# Nanobody mutants against a HicA family toxin

The target was a bacterial addiction module toxin of the HicA family.

Target sequence: MSSKIPAFKYREIVKRLRKLGFVLYRQGKGSHEIWRHPDGRWTTVPNHGSKTISQRTMKSILDDIGMNGDDFRNI

Starting nanobody, numbered sequentially rather than by an antibody scheme: EVQLVESGGGVVQPGGSLRLSCAASGFTDSDYTMYWYRQAAGIERELIASIYGESLKRYVDSVKGRFTISRDNSENTMYLQMNSLRAEDTGLYYCARPNLEDEDVVLVPDDLNFYWGQGTLVTVSS

Co-folded model of the target and the binder:
């Protein structure tokens, strides 16, 4: 694996998703939000406030949006 | 105050090429994805390509390999190079950009959250 998974909080993730063209589509169960892109991609982002999102969740988000960690970190 | 203006549309034969331009002005921040959409008569607008920065490009399958999106951030201009044009590429081509200046108002994804140009017409006919 040539790319590290960034250690980001909710606000850092959604700020980047907005720049990439994702919008909040729907509130899900609990703290989960569904974010969608006009091209049909979507991902689920938990809003844990100031807590860093787990690496497993961050990897899932990156996989959903089709982006590696280095590119996402540089957004 | 914000404005997107498309240009470069015209009439071409199948197999031909056109280059569309989208000039953006009035935006306070250009660090967002920009899009090309098209709309044929009787059909909903469809996304065909997107670009973030100058290098993060995505295309729908129907145009991949034939169309190239590009962007010159120093000129606030986005381009669409369309090669190997087909009759089914006929339509009104729009550039678009997300309206994210009010971060507290996050709406369901639909056309209400975008700035749109007025469109440039592309006609591919023999």

Every structure and every judgment of binding here came from prediction, and none from measurement.

## D31Y

The CDR1 mutation D31Y was predicted to impair binding severely compared with the starting design. The nanobody's Asp31 had rested against Lys19, on a helix of the target, and formed a salt bridge with it. With tyrosine there, the nanobody could no longer be placed reliably on the target. An aromatic ring can lie along a lysine side chain but offers no opposite charge, so the lost salt bridge was a likely cause, perhaps together with the added bulk. Asp31 was kept.

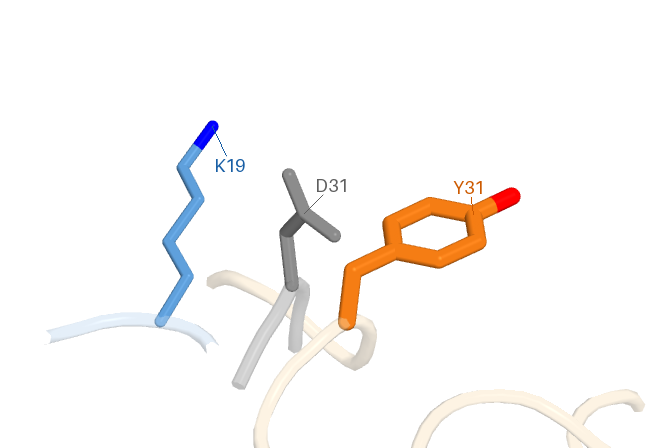
D31Y beside target Lys19, with the old side chain in gray, the new one in orange and the target residue in blue. Each close-up shows one of several predicted models, with close polar atoms joined by dashes; the description keeps to bonds found in a majority of the models.

## L112F

The L112F mutant, altered in CDR3, came out ahead of the starting design in the prediction. Leu112 had made no consistent contact with the target, whereas phenylalanine lay against the target's strand residues Val23 and His37 and the adjoining loop residue Pro38. Its broad, flat ring probably covered a surface that leucine could not reach well.

Elsewhere, nanobody Asp110 gained a salt bridge to target Arg36, while nanobody Glu103 lost one to target Arg11, so the effect may have extended along the loop. This mutant became the best design so far.

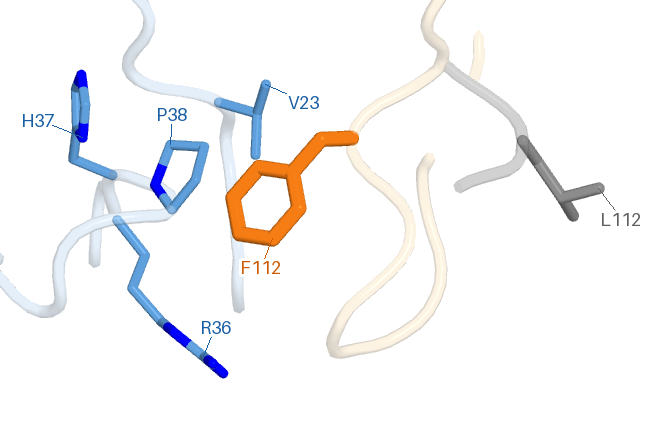
L112F with target Val23, Arg36, His37 and Pro38, the previous nanobody superimposed on the new pose.

## Y52E

For Y52E, in CDR2, the predicted effect was strongly negative relative to the L112F design. The nanobody's Tyr52 had nestled against Lys19 and Leu20 of the target helix and against the target's terminal Ile75. The glutamate mutant had no dependable binding mode. Although an acid might seem a good partner for lysine, this patch was largely hydrocarbon, and glutamate probably brought a poorly accommodated charge while giving up the ring's contacts. The mutation was dropped.

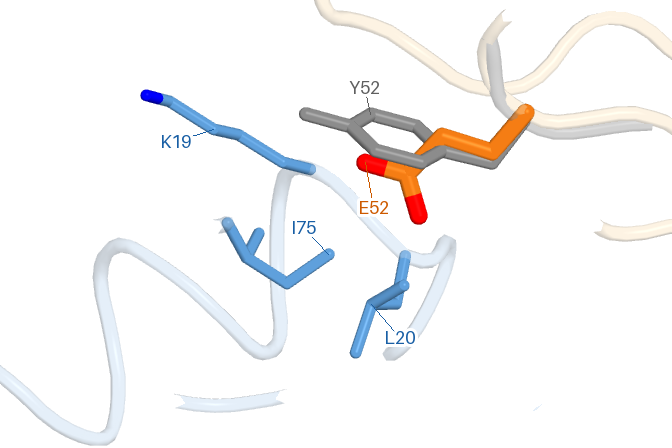
Y52E overlaid on the earlier design's pose, with target Lys19, Leu20 and Ile75.

## Y52I

Placing isoleucine at the same CDR2 position, Y52I, was computed to be highly unfavorable. Tyrosine's contacts with target Lys19, Leu20 and Ile75 gave way to a complex too uncertain to interpret. Isoleucine is nonpolar, so an unwanted charge could not be the whole explanation for this position's sensitivity. Being shorter and branched near the backbone, it may have been unable to span the patch as the flat ring did. Tyr52 stayed.

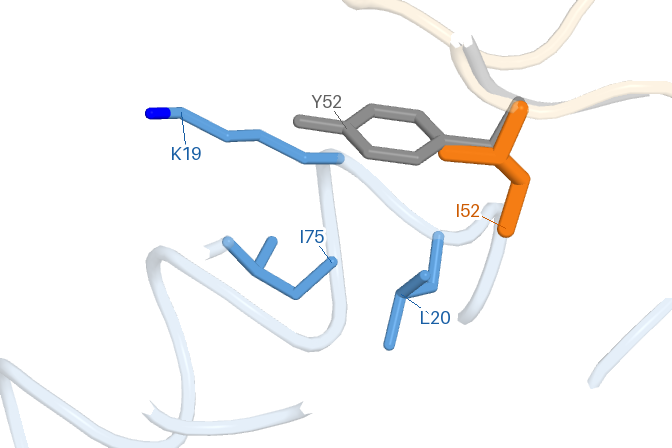
Y52I near target Lys19, Leu20 and Ile75, with the mutant superimposed on the earlier pose.

## Y52W

The Y52W mutant came out far behind the best design so far in the prediction. Tryptophan preserved aromatic character in CDR2, yet no convincing arrangement replaced the one in which tyrosine met target Lys19, Leu20 and Ile75. Its fused rings are wider than tyrosine's and carry no hydroxyl. Taken with glutamate and isoleucine, this suggested that the site depended on tyrosine's particular size and shape, and tyrosine was retained.

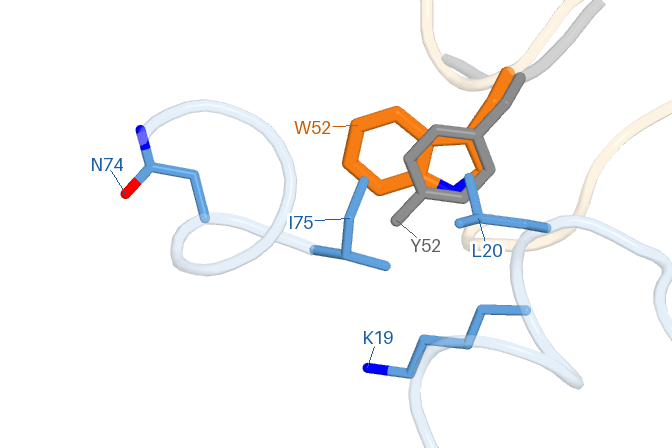
Y52W among target Lys19, Leu20, Asn74 and Ile75.

## R58D

Reversing a CDR2 charge with R58D was predicted to impair binding greatly. The nanobody's Arg58 had formed a salt bridge with Asp39 in a target loop and had also lain against target Arg41, despite their shared positive charge. The mutant could not be positioned with any certainty. Aspartate might in principle have attracted Arg41, but it is much shorter than arginine, and it probably turned the attraction to Asp39 into repulsion. The mutation was not carried forward.

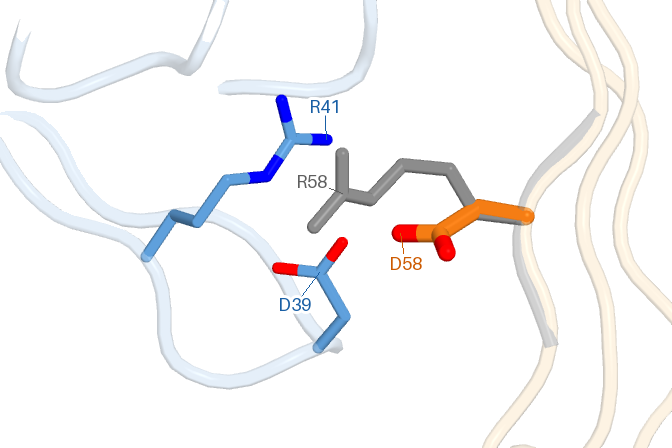
R58D laid over the earlier design's pose, beside target Asp39 and Arg41.

## Y52L/F112Y

Combining Y52L in CDR2 with F112Y in CDR3 had a large negative predicted effect. Before the change, nanobody Tyr52 had touched target Lys19, Leu20 and Ile75, and nanobody Phe112 had covered target Val23, His37 and Pro38. Afterward there was no trustworthy model of the complex.

Leucine removed the ring at one site while tyrosine added a polar hydroxyl at the other. The earlier results at position 52 made Y52L a plausible cause, but neither mutation was tested alone, so the effect of F112Y remained unknown. Neither was kept.

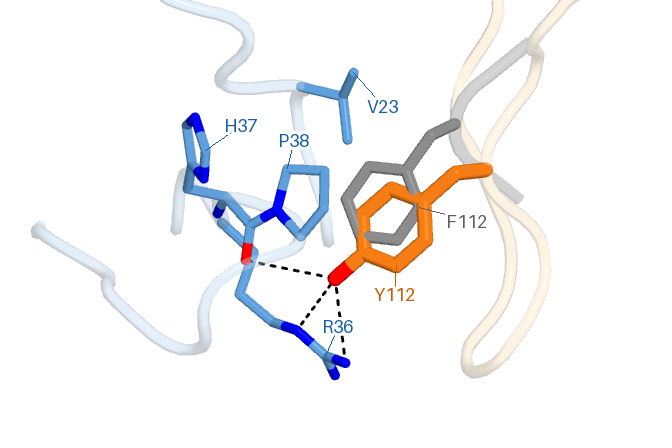
The F112Y mutation of Y52L/F112Y, with target Val23, Arg36, His37 and Pro38.

## D31F/F112L

The double mutant D31F/F112L, changed in CDR1 and CDR3, fell far behind in the prediction. It removed both the acid that paired with target Lys19 and the ring that covered target Val23, His37 and Pro38, and its placement on the target was unresolved.

Because F112L restored the original leucine, this mutant amounted to the starting design with D31F alone. The starting design had a defined interface, which pointed to D31F as the reason for losing it. As with D31Y, an aromatic ring appeared to be no substitute for the salt bridge. Asp31 and Phe112 both stayed in the nanobody.

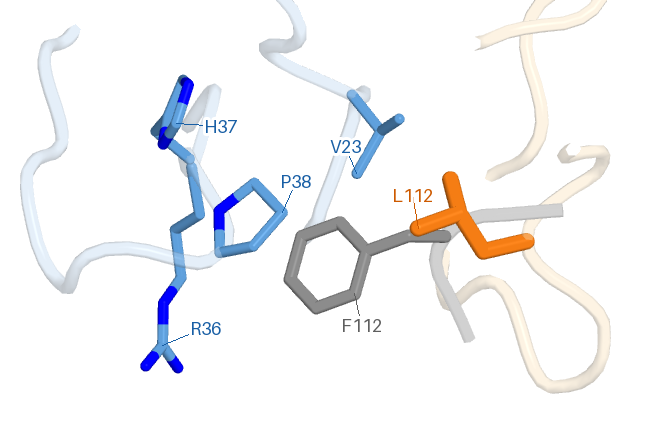
The F112L mutation of D31F/F112L, with target Val23, Arg36, His37 and Pro38.

## R58N

R58N put a neutral amide in CDR2 and was computed to be very unfavorable. Arginine's salt bridge to target Asp39 and its contact with target Arg41 had no clear successors, since the mutant's orientation was uncertain. Asparagine would repel neither residue, so the R58D result probably reflected more than charge repulsion. Both substitutions took away length and positive charge. Arg58 was retained.

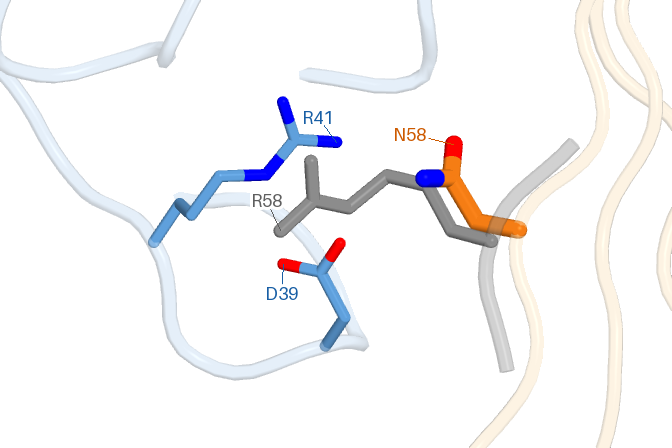
R58N next to target Asp39 and Arg41.

## R58F

With R58F at the same CDR2 site, the predicted effect was negative by a wide margin. No reliable complex emerged to replace the one in which arginine lay between target Asp39 and Arg41. A phenyl ring can stack against an arginine such as Arg41, but it cannot form a salt bridge with Asp39. Bulk and flatness were apparently not enough without the charge, and the mutation was set aside.

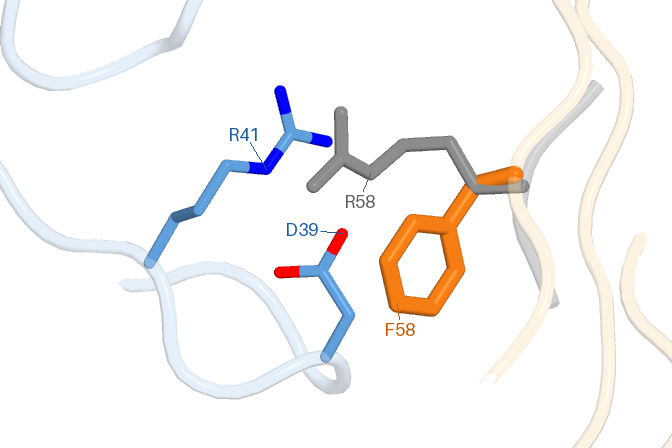
R58F alongside target Asp39 and Arg41.

## R58K

The R58K mutant came out behind in the prediction, though less so than the other mutants at this CDR2 position. Lysine still lay against target Arg41, close to its like charge, but did not form the salt bridge with target Asp39. Nanobody Thr33 also lost its packing against target Leu20.

A long, positive side chain thus seemed sufficient to preserve the binding mode, while pairing with Asp39 probably required the reach and geometry of arginine's guanidinium group. The best design so far still carried only L112F.

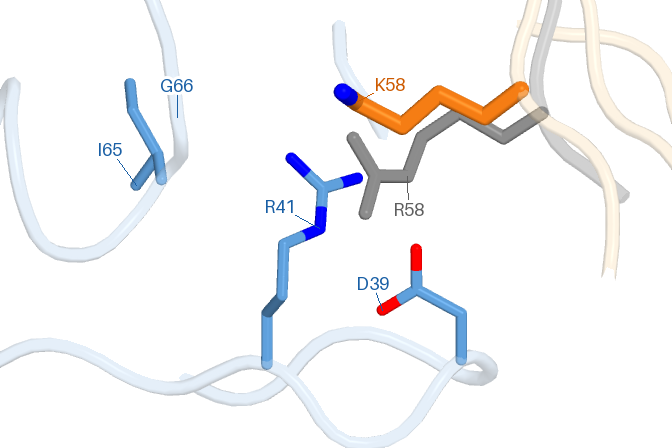
R58K with target Asp39, Arg41, Ile65 and Gly66.

## P109G/D111A

Together, the CDR3 mutations P109G and D111A were predicted to improve binding. Nanobody Pro109 had rested on target Tyr25, and nanobody Asp111 had only grazed target Val23. Neither replacement held a lasting contact. The packing of nanobody Thr33 against target Leu20 also disappeared, as did the hydrogen bond from nanobody Tyr35 to target His37.

The contacts therefore did not explain the gain. Exchanging rigid proline for flexible glycine, or removing a charge, may have let the loop settle more comfortably, but this mutant could not separate those possibilities. Both mutations joined L112F in the best design so far.

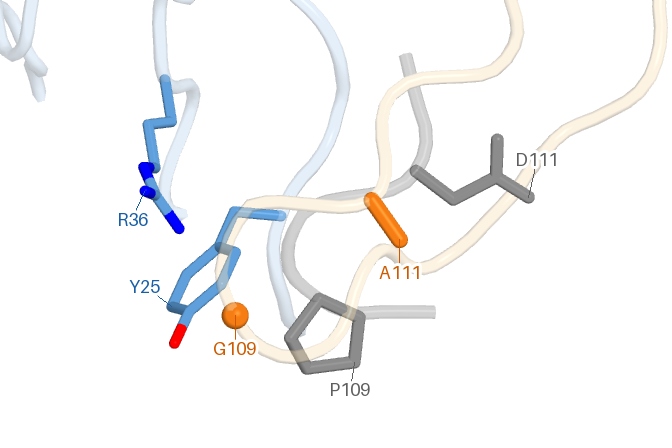
P109G/D111A with target Tyr25 and Arg36.

## P98L

P98L, near the beginning of CDR3, was computed to be favorable. Proline had made no persistent contact, whereas leucine reached Gly21, in the loop just after the target's helix. The hydrogen bond between nanobody Tyr35 and target His37 also returned. Glycine has no side chain and leaves its backbone open to close approach, so leucine plausibly filled a gap there. Release from proline's backbone constraint may have contributed too. The mutation was carried forward with L112F and P109G/D111A.

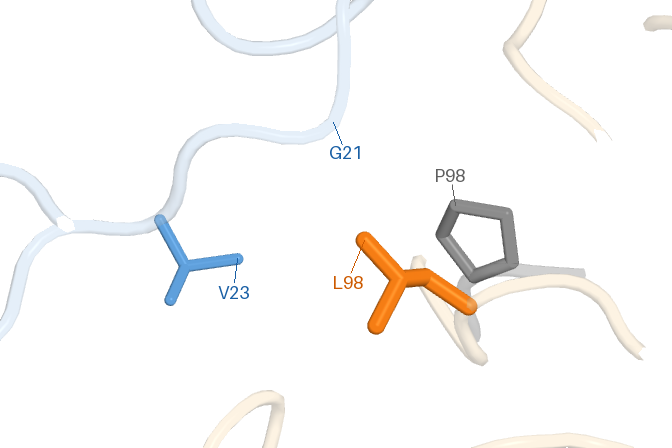
P98L beside target Gly21 and Val23.

## A111D

Restoring the CDR3 aspartate with A111D came out about level with the best design so far in the prediction. Neither alanine nor aspartate engaged the target consistently, which fitted a position with little preference between them. This hinted that P109G had mattered more in the earlier pair, although the comparison was now made with nanobody Leu98 present. Ala111 stayed.

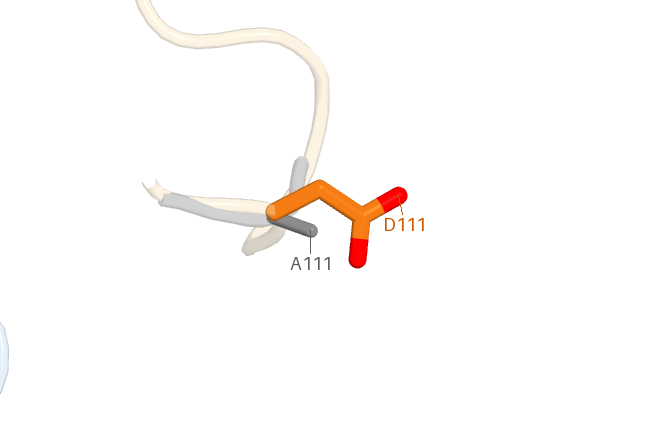
A111D, with no target residue near enough to be drawn.

## N113P

The predicted effect of N113P, in CDR3, was roughly neutral. Position 113 had no regular contact with the target as either asparagine or proline, but other parts of the loop changed partners. Nanobody Leu100 gained contact with target Arg18, and nanobody Val106 left target Val23 for Leu24 and Arg26. Proline may have reshaped the loop into a different but similarly useful arrangement. Asn113 was kept.

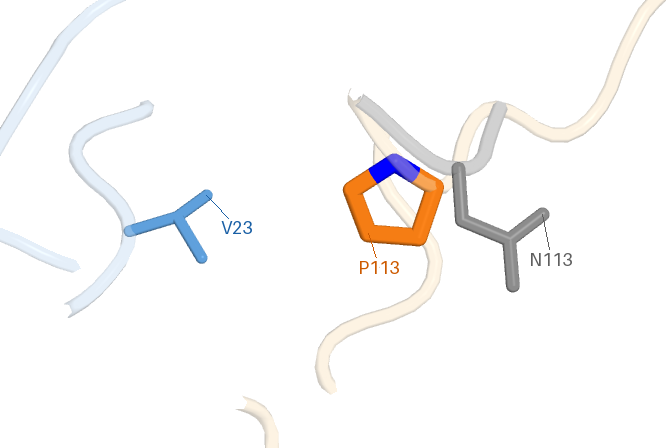
N113P shown with target Val23.

## L56I

The CDR2 mutation L56I was predicted to leave binding essentially unchanged. Leucine had only brushed target Leu20, Met67 and Ile75, while isoleucine sat more firmly against them. Both side chains suit such a nonpolar patch and have the same volume, so the closer contact may have added little hydrophobic burial. The nanobody retained Leu56.

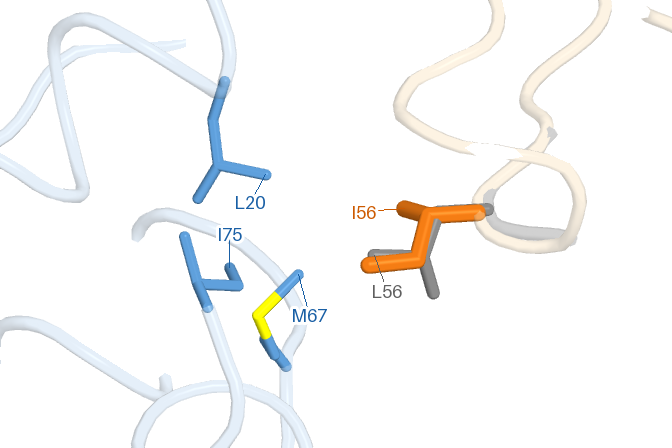
L56I near target Leu20, Met67 and Ile75.

## Y32D/D110F

Pairing Y32D in CDR1 with D110F in CDR3 was computed to be unfavorable. Nanobody Tyr32 had lain against Arg18 and Lys19 of the target helix, but aspartate scarcely reached Lys19, despite its complementary charge. At position 110, aspartate's hydrogen bond to target Tyr25 was exchanged for phenylalanine's contacts with target Val23, Arg36, His37 and Pro38.

Nanobody Tyr35 also lost its hydrogen bond to target His37, and nanobody Leu107 lost contact with target Tyr25. The new ring, on a patch already served by nanobody Phe112, apparently did not offset these losses, though neither mutation could be blamed individually. Both were dropped.

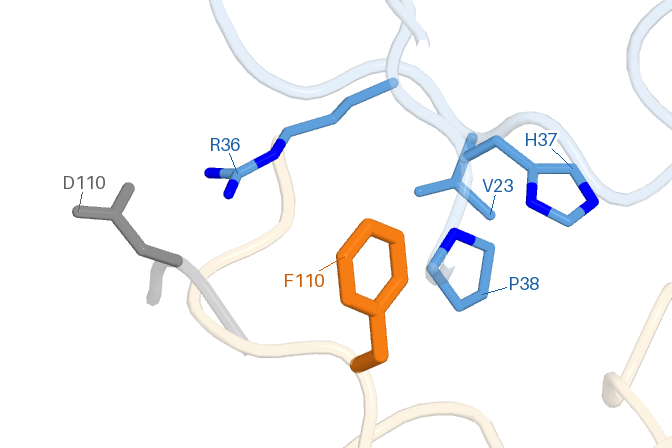
The D110F mutation of Y32D/D110F with target Val23, Arg36, His37 and Pro38, the previous nanobody superimposed on the new pose.

## P98L/P109G/D111A/L112F

The best design overall carried P98L/P109G/D111A/L112F. It came out far ahead of the starting nanobody in the prediction, and its interface was modelled with confidence.

Final sequence: EVQLVESGGGVVQPGGSLRLSCAASGFTDSDYTMYWYRQAAGIERELIASIYGESLKRYVDSVKGRFTISRDNSENTMYLQMNSLRAEDTGLYYCARLNLEDEDVVLVGDAFNFYWGQGTLVTVSS

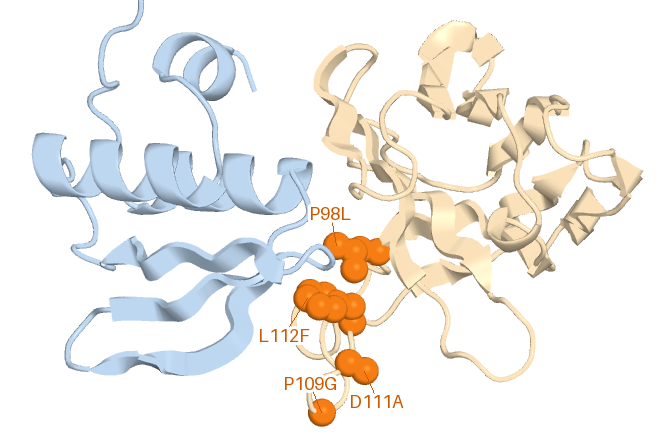
The whole final complex, with the target in pale blue, the nanobody in pale orange and the side chains that differ from the start as orange spheres.

## What the predictions favored

Around the target helix, the predictions favored an acid at nanobody position 31 to pair with target Lys19, and tyrosine at position 52 to span target Lys19, Leu20 and Ile75. Nanobody Tyr32 added packing there, and Thr33 hydrogen-bonded to the helix backbone. At position 58, arginine was the only residue tried that formed the salt bridge to target Asp39.

On the target's strands and neighboring loops, the preference was for nonpolar side chains with enough reach: phenylalanine at nanobody position 112 over target Val23, Arg36, His37 and Pro38, and leucine at 98 against target Gly21. Glycine at 109 with alanine at 111 was also favored, without steady contact. Nanobody Tyr35, Leu47, Val106, Leu107, Asp110 and Phe114 completed this surface, although none was tested alone. Positions 56, 111 and 113 tolerated the single mutations tried.

The predictions argued against aromatic residues at 31, against replacing Tyr52 or Arg58 even with similar side chains, and against the Y32D/D110F pair. They favored a nanobody that kept its closely matched CDR1 and CDR2 contacts and added nonpolar contact through CDR3.